# Mutating a minibinder against a Paenibacillus helix-turn-helix protein

The target is a helix-turn-helix conjugative transposon-like domain-containing protein from Paenibacillus.

Target sequence: MEEQDAKRNEAEDREIEQLIERIVVDHDEQAMLAFLALFEEDMNVLSKYMRMSKDDAMQSLKLGLLEMVLNNQVIKNRKSKRK

Starting binder: SEEEQIEELDRLFNEMIDTLEEAAGEDDPEVQEAVDEIQEAFEEYKRGHKARVVKLIVLLIGTAIIAVLIFIGASPEPIERVKEIKEEVENV

Folding the sequences together gives this model.
Amino acid sequence: MEEQDAKRNEAEDREIEQLIERIVVDHDEQAMLAFLALFEEDMNVLSKYMRMSKDDAMQSLKLGLLEMVLNNQVIKNRKSKRK
Amino acid sequence: SEEEQIEELDRLFNEMIDTLEEAAGEDDPEVQEAVDEIQEAFEEYKRGHKARVVKLIVLLIGTAIIAVLIFIGASPEPIERVKEIKEEVENV
Repeated sequence: MEEQDAKRNEAEDREIEQLIERIVVDHDEQAMLAFLALFEEDMNVLSKYMRMSKDDAMQSLKLGLLEMVLNNQVIKNRKSKRK
Repeated sequence: SEEEQIEELDRLFNEMIDTLEEAAGEDDPEVQEAVDEIQEAFEEYKRGHKARVVKLIVLLIGTAIIAVLIFIGASPEPIERVKEIKEEVENV
């Protein structure tokens, strides 16, 4: 990994973590869109193999990511606080 | 620890790949192309990103693998196995 790539990756990782917090805490629509945009290139690559329309594949991948972020954080916080 | 999480994500990723390859057979060139590209994506993330971000790409890959399994007509067993692995990834 070149040093410029490592610095860019570190900045991206920090942005992702900040966006996840805004999604979980505030249900921030702009943070959701920005978060999904960071993975758009990877989703495009993966969609080639999913054998459904490009739009359906992208929506399925996007929903999967958001569900993981929201369910993981909400479930952990709810169980911790309720008990 | 970060290192332990990456090692666990690596193990889980490889289990998903093994499940796909076993279900598809090694003679399917379209599946082999998908595996090659998916492995390159995973290695790029593992090399340069934190475990939490690597977890996200593994979950995306798992979704794509399930779609491939459905397309090739795999039995329910490997599809359910990948879903189980995705749940384990979520808990890393």

All structures and binding effects here are model predictions, and experiments might show something different.

## Step 1: Alanine in place of Val53

Val53, on the binder's third helix, rests against the target's Asp13 and Ile16. Trimming it to alanine is expected to hurt. Ala53 hardly reaches either residue, so the position probably needs more than a methyl group. The starting design remains the parent, the design that each new variant is built on and compared with.

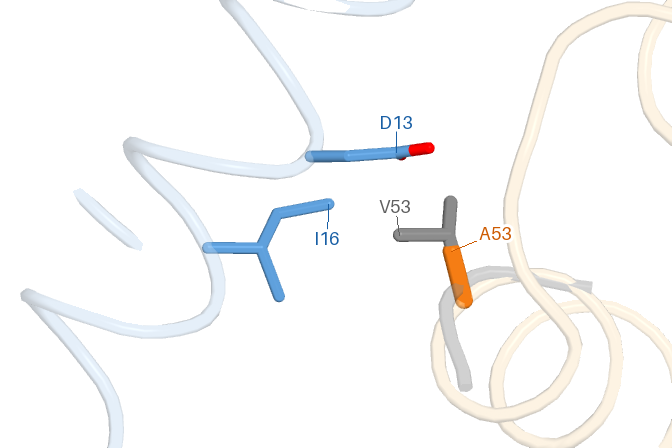
Alanine (orange) in place of Val53 (gray), with the target's Asp13 and Ile16 in blue. Throughout, dashed lines are the polar contacts of just the one model drawn; the discussion ignores those that don't recur across predictions.

## Step 2: Phenylalanine in place of Leu60

The binder's Leu60 sits among the target's Phe39, Met43, Leu61 and Leu65. Phenylalanine here is expected to hurt badly, and the parent stays. The variant cannot be reliably placed on the target, but a rigid ring may be too bulky for this hydrophobic pocket.

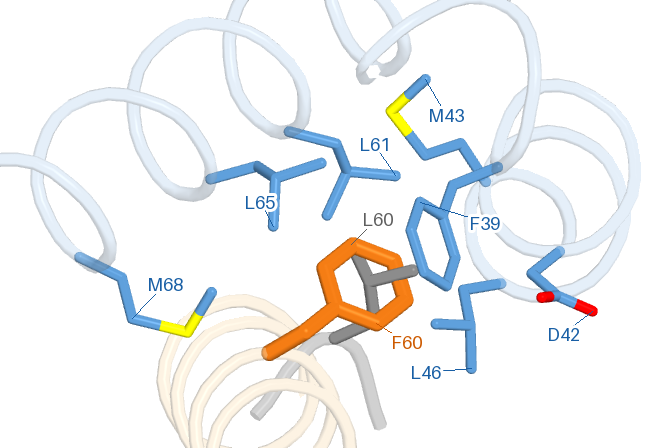
Phenylalanine in place of Leu60, with the target's Phe39, Met43, Leu61 and Leu65.

## Step 3: Glycine in place of His49

His49, in the loop between binder helices 2 and 3, touches the target's Asn9 and hydrogen-bonds to its Asp13. The mutation is expected to hurt a great deal and is dropped. No trustworthy complex emerges. Glycine has no side chain to make those contacts, and it may also loosen the loop.

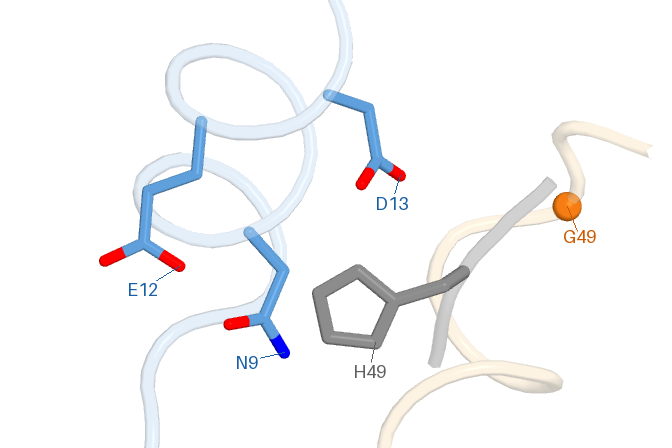
Glycine in place of His49, with the target's Asn9, Glu12 and Asp13.

## Step 4: Glutamine in place of Glu37, alanine in place of Ile57

On binder helix 2, Glu37 touches the target's Val45, forms a salt bridge with its Lys48 and hydrogen-bonds to its Tyr49. Ile57, on helix 3, lies against the target's Asp42. Together the mutations are expected to hurt, so neither is kept.

Gln37 retains only packing against the target's Tyr49, and Ala57 makes no lasting contact. Either loss could be responsible.

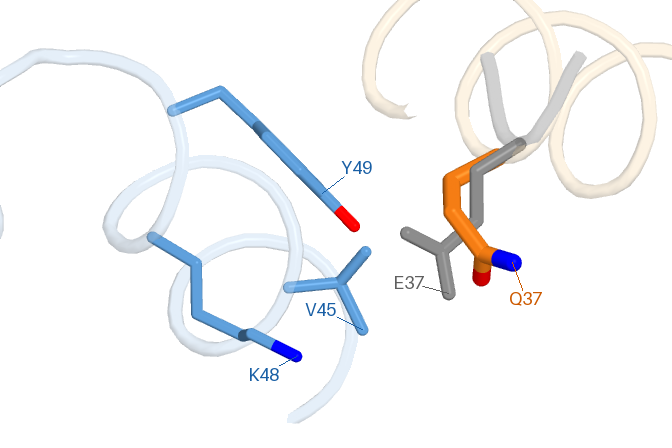
Glutamine in place of Glu37, with the target's Val45, Lys48 and Tyr49.

## Step 5: Aspartate in place of Glu33, asparagine in place of Leu56

Glu33, on binder helix 2, grazes the target's Tyr49, while Leu56, on helix 3, nestles among the target's Phe35, Phe39, Leu65 and Met68. This pair is expected to hurt severely and is discarded.

The binding arrangement becomes uncertain. Putting a polar amide into an oily cluster seems the likelier problem, though neither mutation is tested alone.

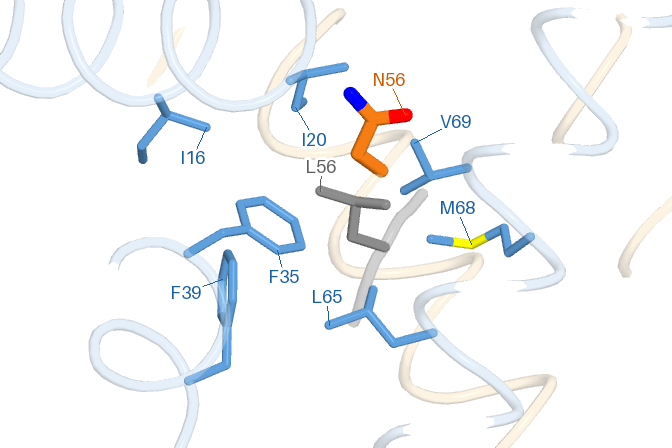
Asparagine in place of Leu56, with the target's Phe35, Phe39, Leu65 and Met68.

## Step 6: Tyrosine in place of Leu60

Tyrosine replaces the binder leucine that contacts the target's Phe39, Met43, Leu61 and Leu65. It is expected to hurt greatly, leaving the parent unchanged. As with phenylalanine, there is no dependable model of the complex, which points to the ring's size or shape more than to the hydroxyl.

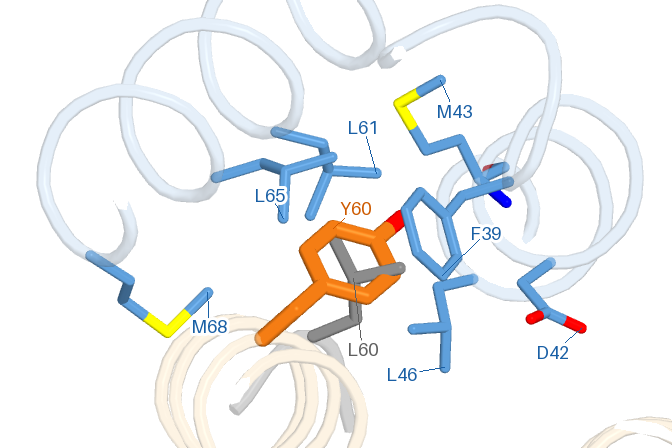
Tyrosine in place of Leu60, with the target's Phe39, Met43, Leu61 and Leu65.

## Step 7: Isoleucine in place of Ala41

Ala41, on binder helix 2, has no consistent contact with the target. Isoleucine is expected to help, and this variant becomes the parent.

Ile41 reaches the target's Val45 and Leu46, so the longer side chain plausibly fills a gap. Elsewhere, binder Glu33 settles against the target's Tyr49, and binder His49 gains a hydrogen bond to the target's Asn9.

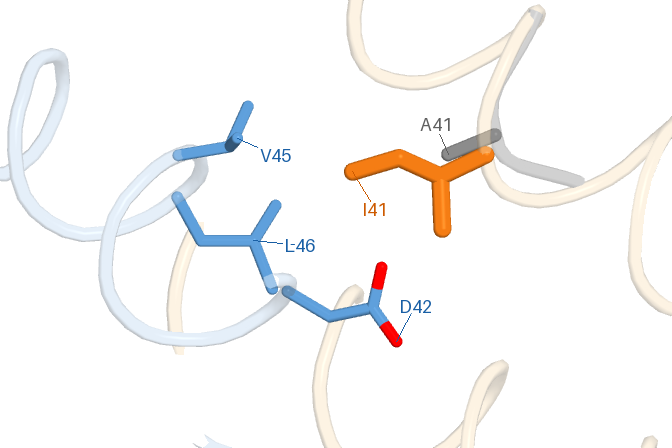
Isoleucine in place of Ala41, with the target's Asp42, Val45 and Leu46.

## Step 8: Methionine in place of Val68, glycine in place of Phe71

Toward the end of binder helix 3, Val68 touches the target's Tyr49 and Phe71 leans on the target's Arg51. The combination is expected to help, and both mutations join the parent.

Binder Met68 keeps the tyrosine contact. Gly71 scarcely meets the arginine, but the binder's Ile72 now lies against it. Removing the ring may make room, or flexible methionine may fit better; the two effects cannot be separated here.

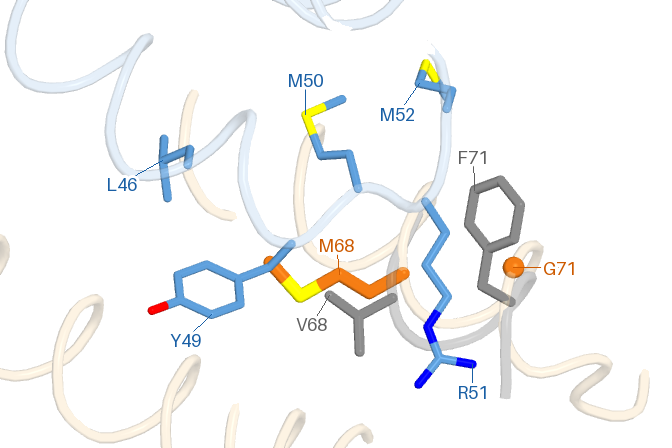
Methionine in place of Val68 and glycine in place of Phe71, with the target's Tyr49, Met50 and Arg51.

## Step 9: Glycine in place of Leu59

Leu59, on binder helix 3, contacts the target's Met68. Removing its side chain is expected to help, so Gly59 is carried forward.

That contact nearly vanishes, and binder Ile57 loses a contact with the target's Phe39 that it picked up in step 8. These losses do not explain the gain, especially as glycine usually destabilizes helices.

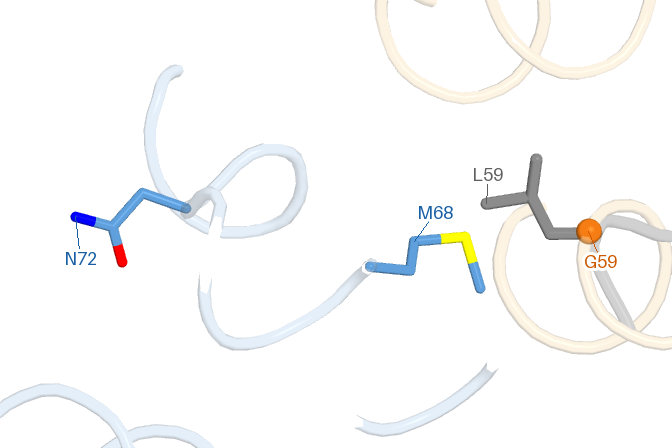
Glycine in place of Leu59, with the target's Met68 and Asn72.

## Step 10: Glutamine in place of Glu37

The binder's Glu37 still engages the target's Val45, Lys48 and Tyr49. On its own, glutamine is expected to make little difference, and the parent stands.

Only packing against the tyrosine survives, so the salt bridge appears dispensable. That casts suspicion on the loss of binder Ile57 in step 4, although the parent there is different.

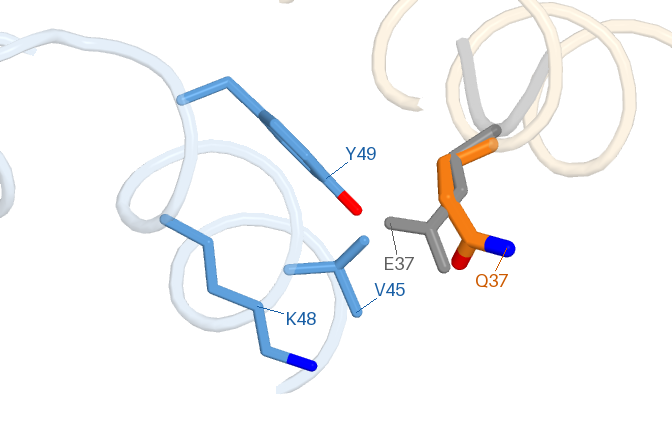
Glutamine in place of Glu37, with the target's Val45, Lys48 and Tyr49.

## Step 11: Histidine in place of Glu90

From binder helix 4, Glu90 touches the target's Met68 and Gln73. Predicted binding hardly moves with histidine, which is not adopted. His90 keeps the methionine contact and trades the glutamine for a hydrogen bond to the target's Asn71, apparently an even exchange.

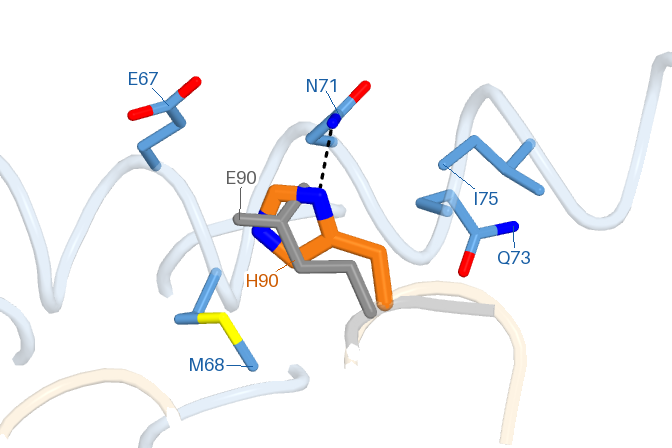
Histidine in place of Glu90, with the target's Met68, Asn71 and Gln73.

## Step 12: Glutamine in place of Glu37, glycine in place of His49

Binder Glu37 contacts the target's Val45, Lys48 and Tyr49, and binder His49 hydrogen-bonds to the target's Asn9 and Asp13. Changing both is expected to hurt, so the parent is retained.

Gln37 gives up its salt bridge and hydrogen bond, Gly49 holds no stable contact, and the backbone of binder Lys50 loses its hydrogen bond to the target's Asp13. Since glutamine alone is neutral in this parent, losing the histidine is the likely cause.

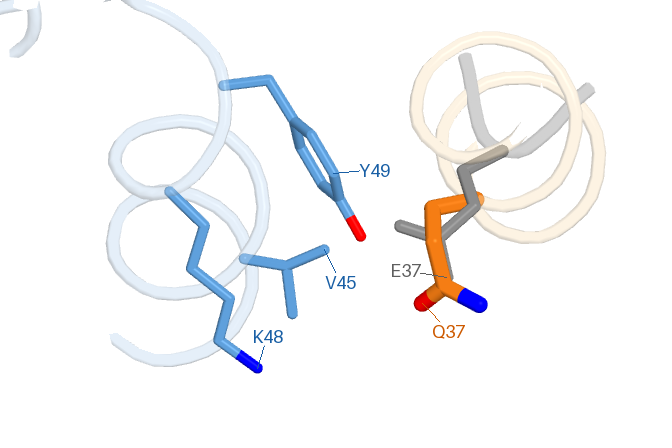
Glutamine in place of Glu37, with the target's Val45, Lys48 and Tyr49.

## Step 13: Isoleucine in place of Val53

Isoleucine adds one carbon where binder Val53 meets the target's Asp13 and Ile16. No real change is expected, and valine stays.

Ile53 touches the same residues, while binder Lys50 gains a salt bridge with the target's Glu17. Taken with the alanine result, this suggests that valine is already large enough.

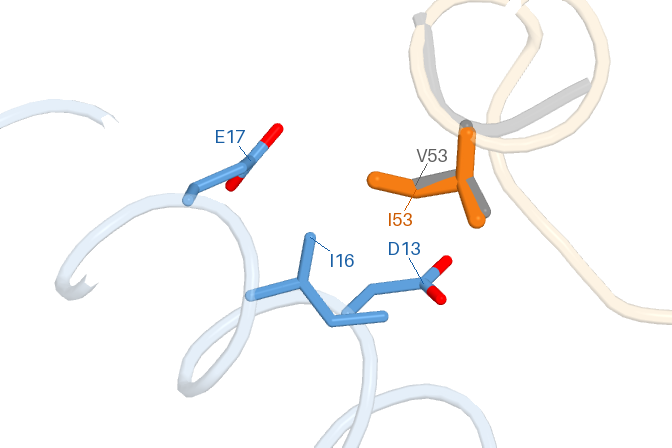
Isoleucine in place of Val53, with the target's Asp13, Ile16 and Glu17.

## Step 14: Glutamate in place of Ile41

The binder's Ile41 lies against the target's Val45 and Leu46. Glutamate is expected neither to help nor to hurt, and the parent keeps isoleucine.

Glu41 instead touches the target's Asp42, bringing two negative charges together, and binder Glu33 loses a hydrogen bond to the target's Tyr49. The contacts do not show why this is tolerated. Perhaps reaching the target matters more here than being hydrophobic.

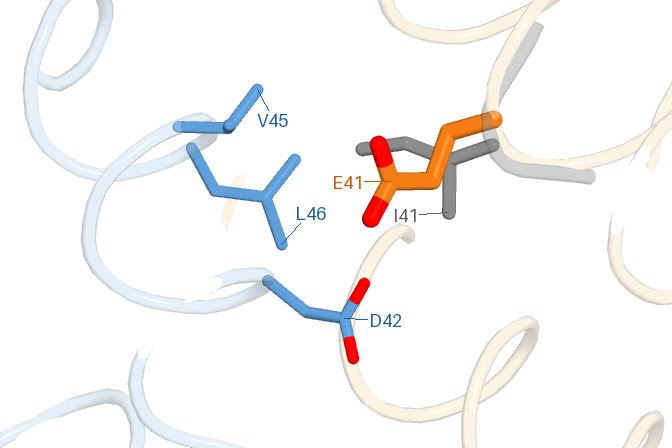
Glutamate in place of Ile41, with the target's Asp42, Val45 and Leu46.

## Step 15: Isoleucine in place of Leu60

In this parent, Leu60 touches the target's Met43, Leu46 and Leu61. Swapping in its isomer is expected to leave binding about the same, so leucine remains.

Ile60 contacts the target's Phe39, Met43 and Leu65. The pocket seems to accept either aliphatic shape, in contrast to the aromatic rings tried on the starting design.

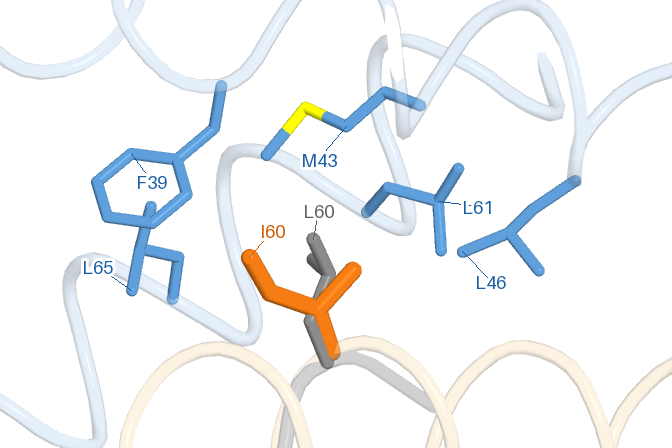
Isoleucine in place of Leu60, with the target's Phe39, Met43, Leu46, Leu61 and Leu65.

## Step 16: Serine in place of Gly48, methionine in place of Ile61

Gly48 ends binder helix 2 with a backbone hydrogen bond to the target's Asn9, and Ile61, on helix 3, touches the target's Leu46. The expected effect is roughly neutral, and neither mutation is kept.

Ser48 rests against the asparagine without that bond. Met61 maintains the leucine contact, while binder Ile41 loses it. Both mutations may be tolerated, or their effects may cancel.

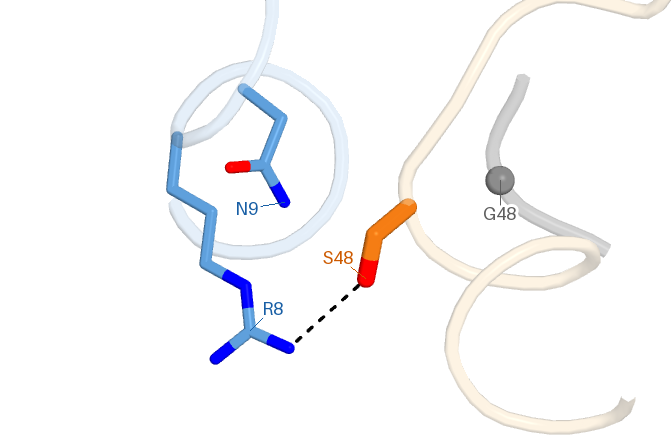
Serine in place of Gly48, with the target's Arg8 and Asn9.

## The final design

The best design is the parent from step 9, with isoleucine in place of Ala41, glycine in place of Leu59, methionine in place of Val68 and glycine in place of Phe71. It is predicted to bind far better than the start, in a confidently modelled complex.

Final binder: SEEEQIEELDRLFNEMIDTLEEAAGEDDPEVQEAVDEIQEIFEEYKRGHKARVVKLIVGLIGTAIIAMLIGIGASPEPIERVKEIKEEVENV

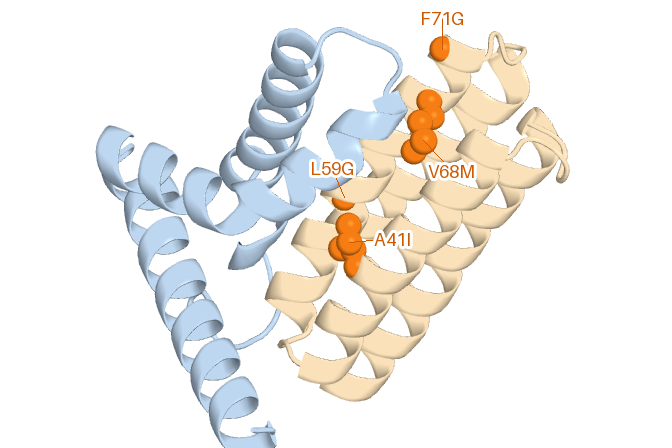
The final complex, with the target in pale blue, the binder in pale orange and the side chains that differ from the start as orange spheres.

## What this target wants from a binder

The predictions favor aliphatic side chains on binder helix 3, facing the target's hydrophobic patch around Phe39, Met43, Leu46, Leu61 and Leu65. Binder position 60 suits leucine or isoleucine, and position 53 valine or isoleucine. The binder's Leu56 and Ile57 also look worth keeping, though that evidence comes from paired mutations.

At the polar edge, they favor binder His49, which hydrogen-bonds to the target's Asn9 and Asp13. Binder position 41 benefits from more reach than alanine offers, with isoleucine and glutamate faring alike. Glycine is preferred to leucine at binder position 59, and Met68 with Gly71 is favored as a pair. The charges on binder Glu37 and Glu90 seem optional.

The changes to avoid in the binder, by these predictions, are an aromatic ring at 60, glycine at 49, alanine at 53 and, probably, a polar residue at 56 or a shortened side chain at 57.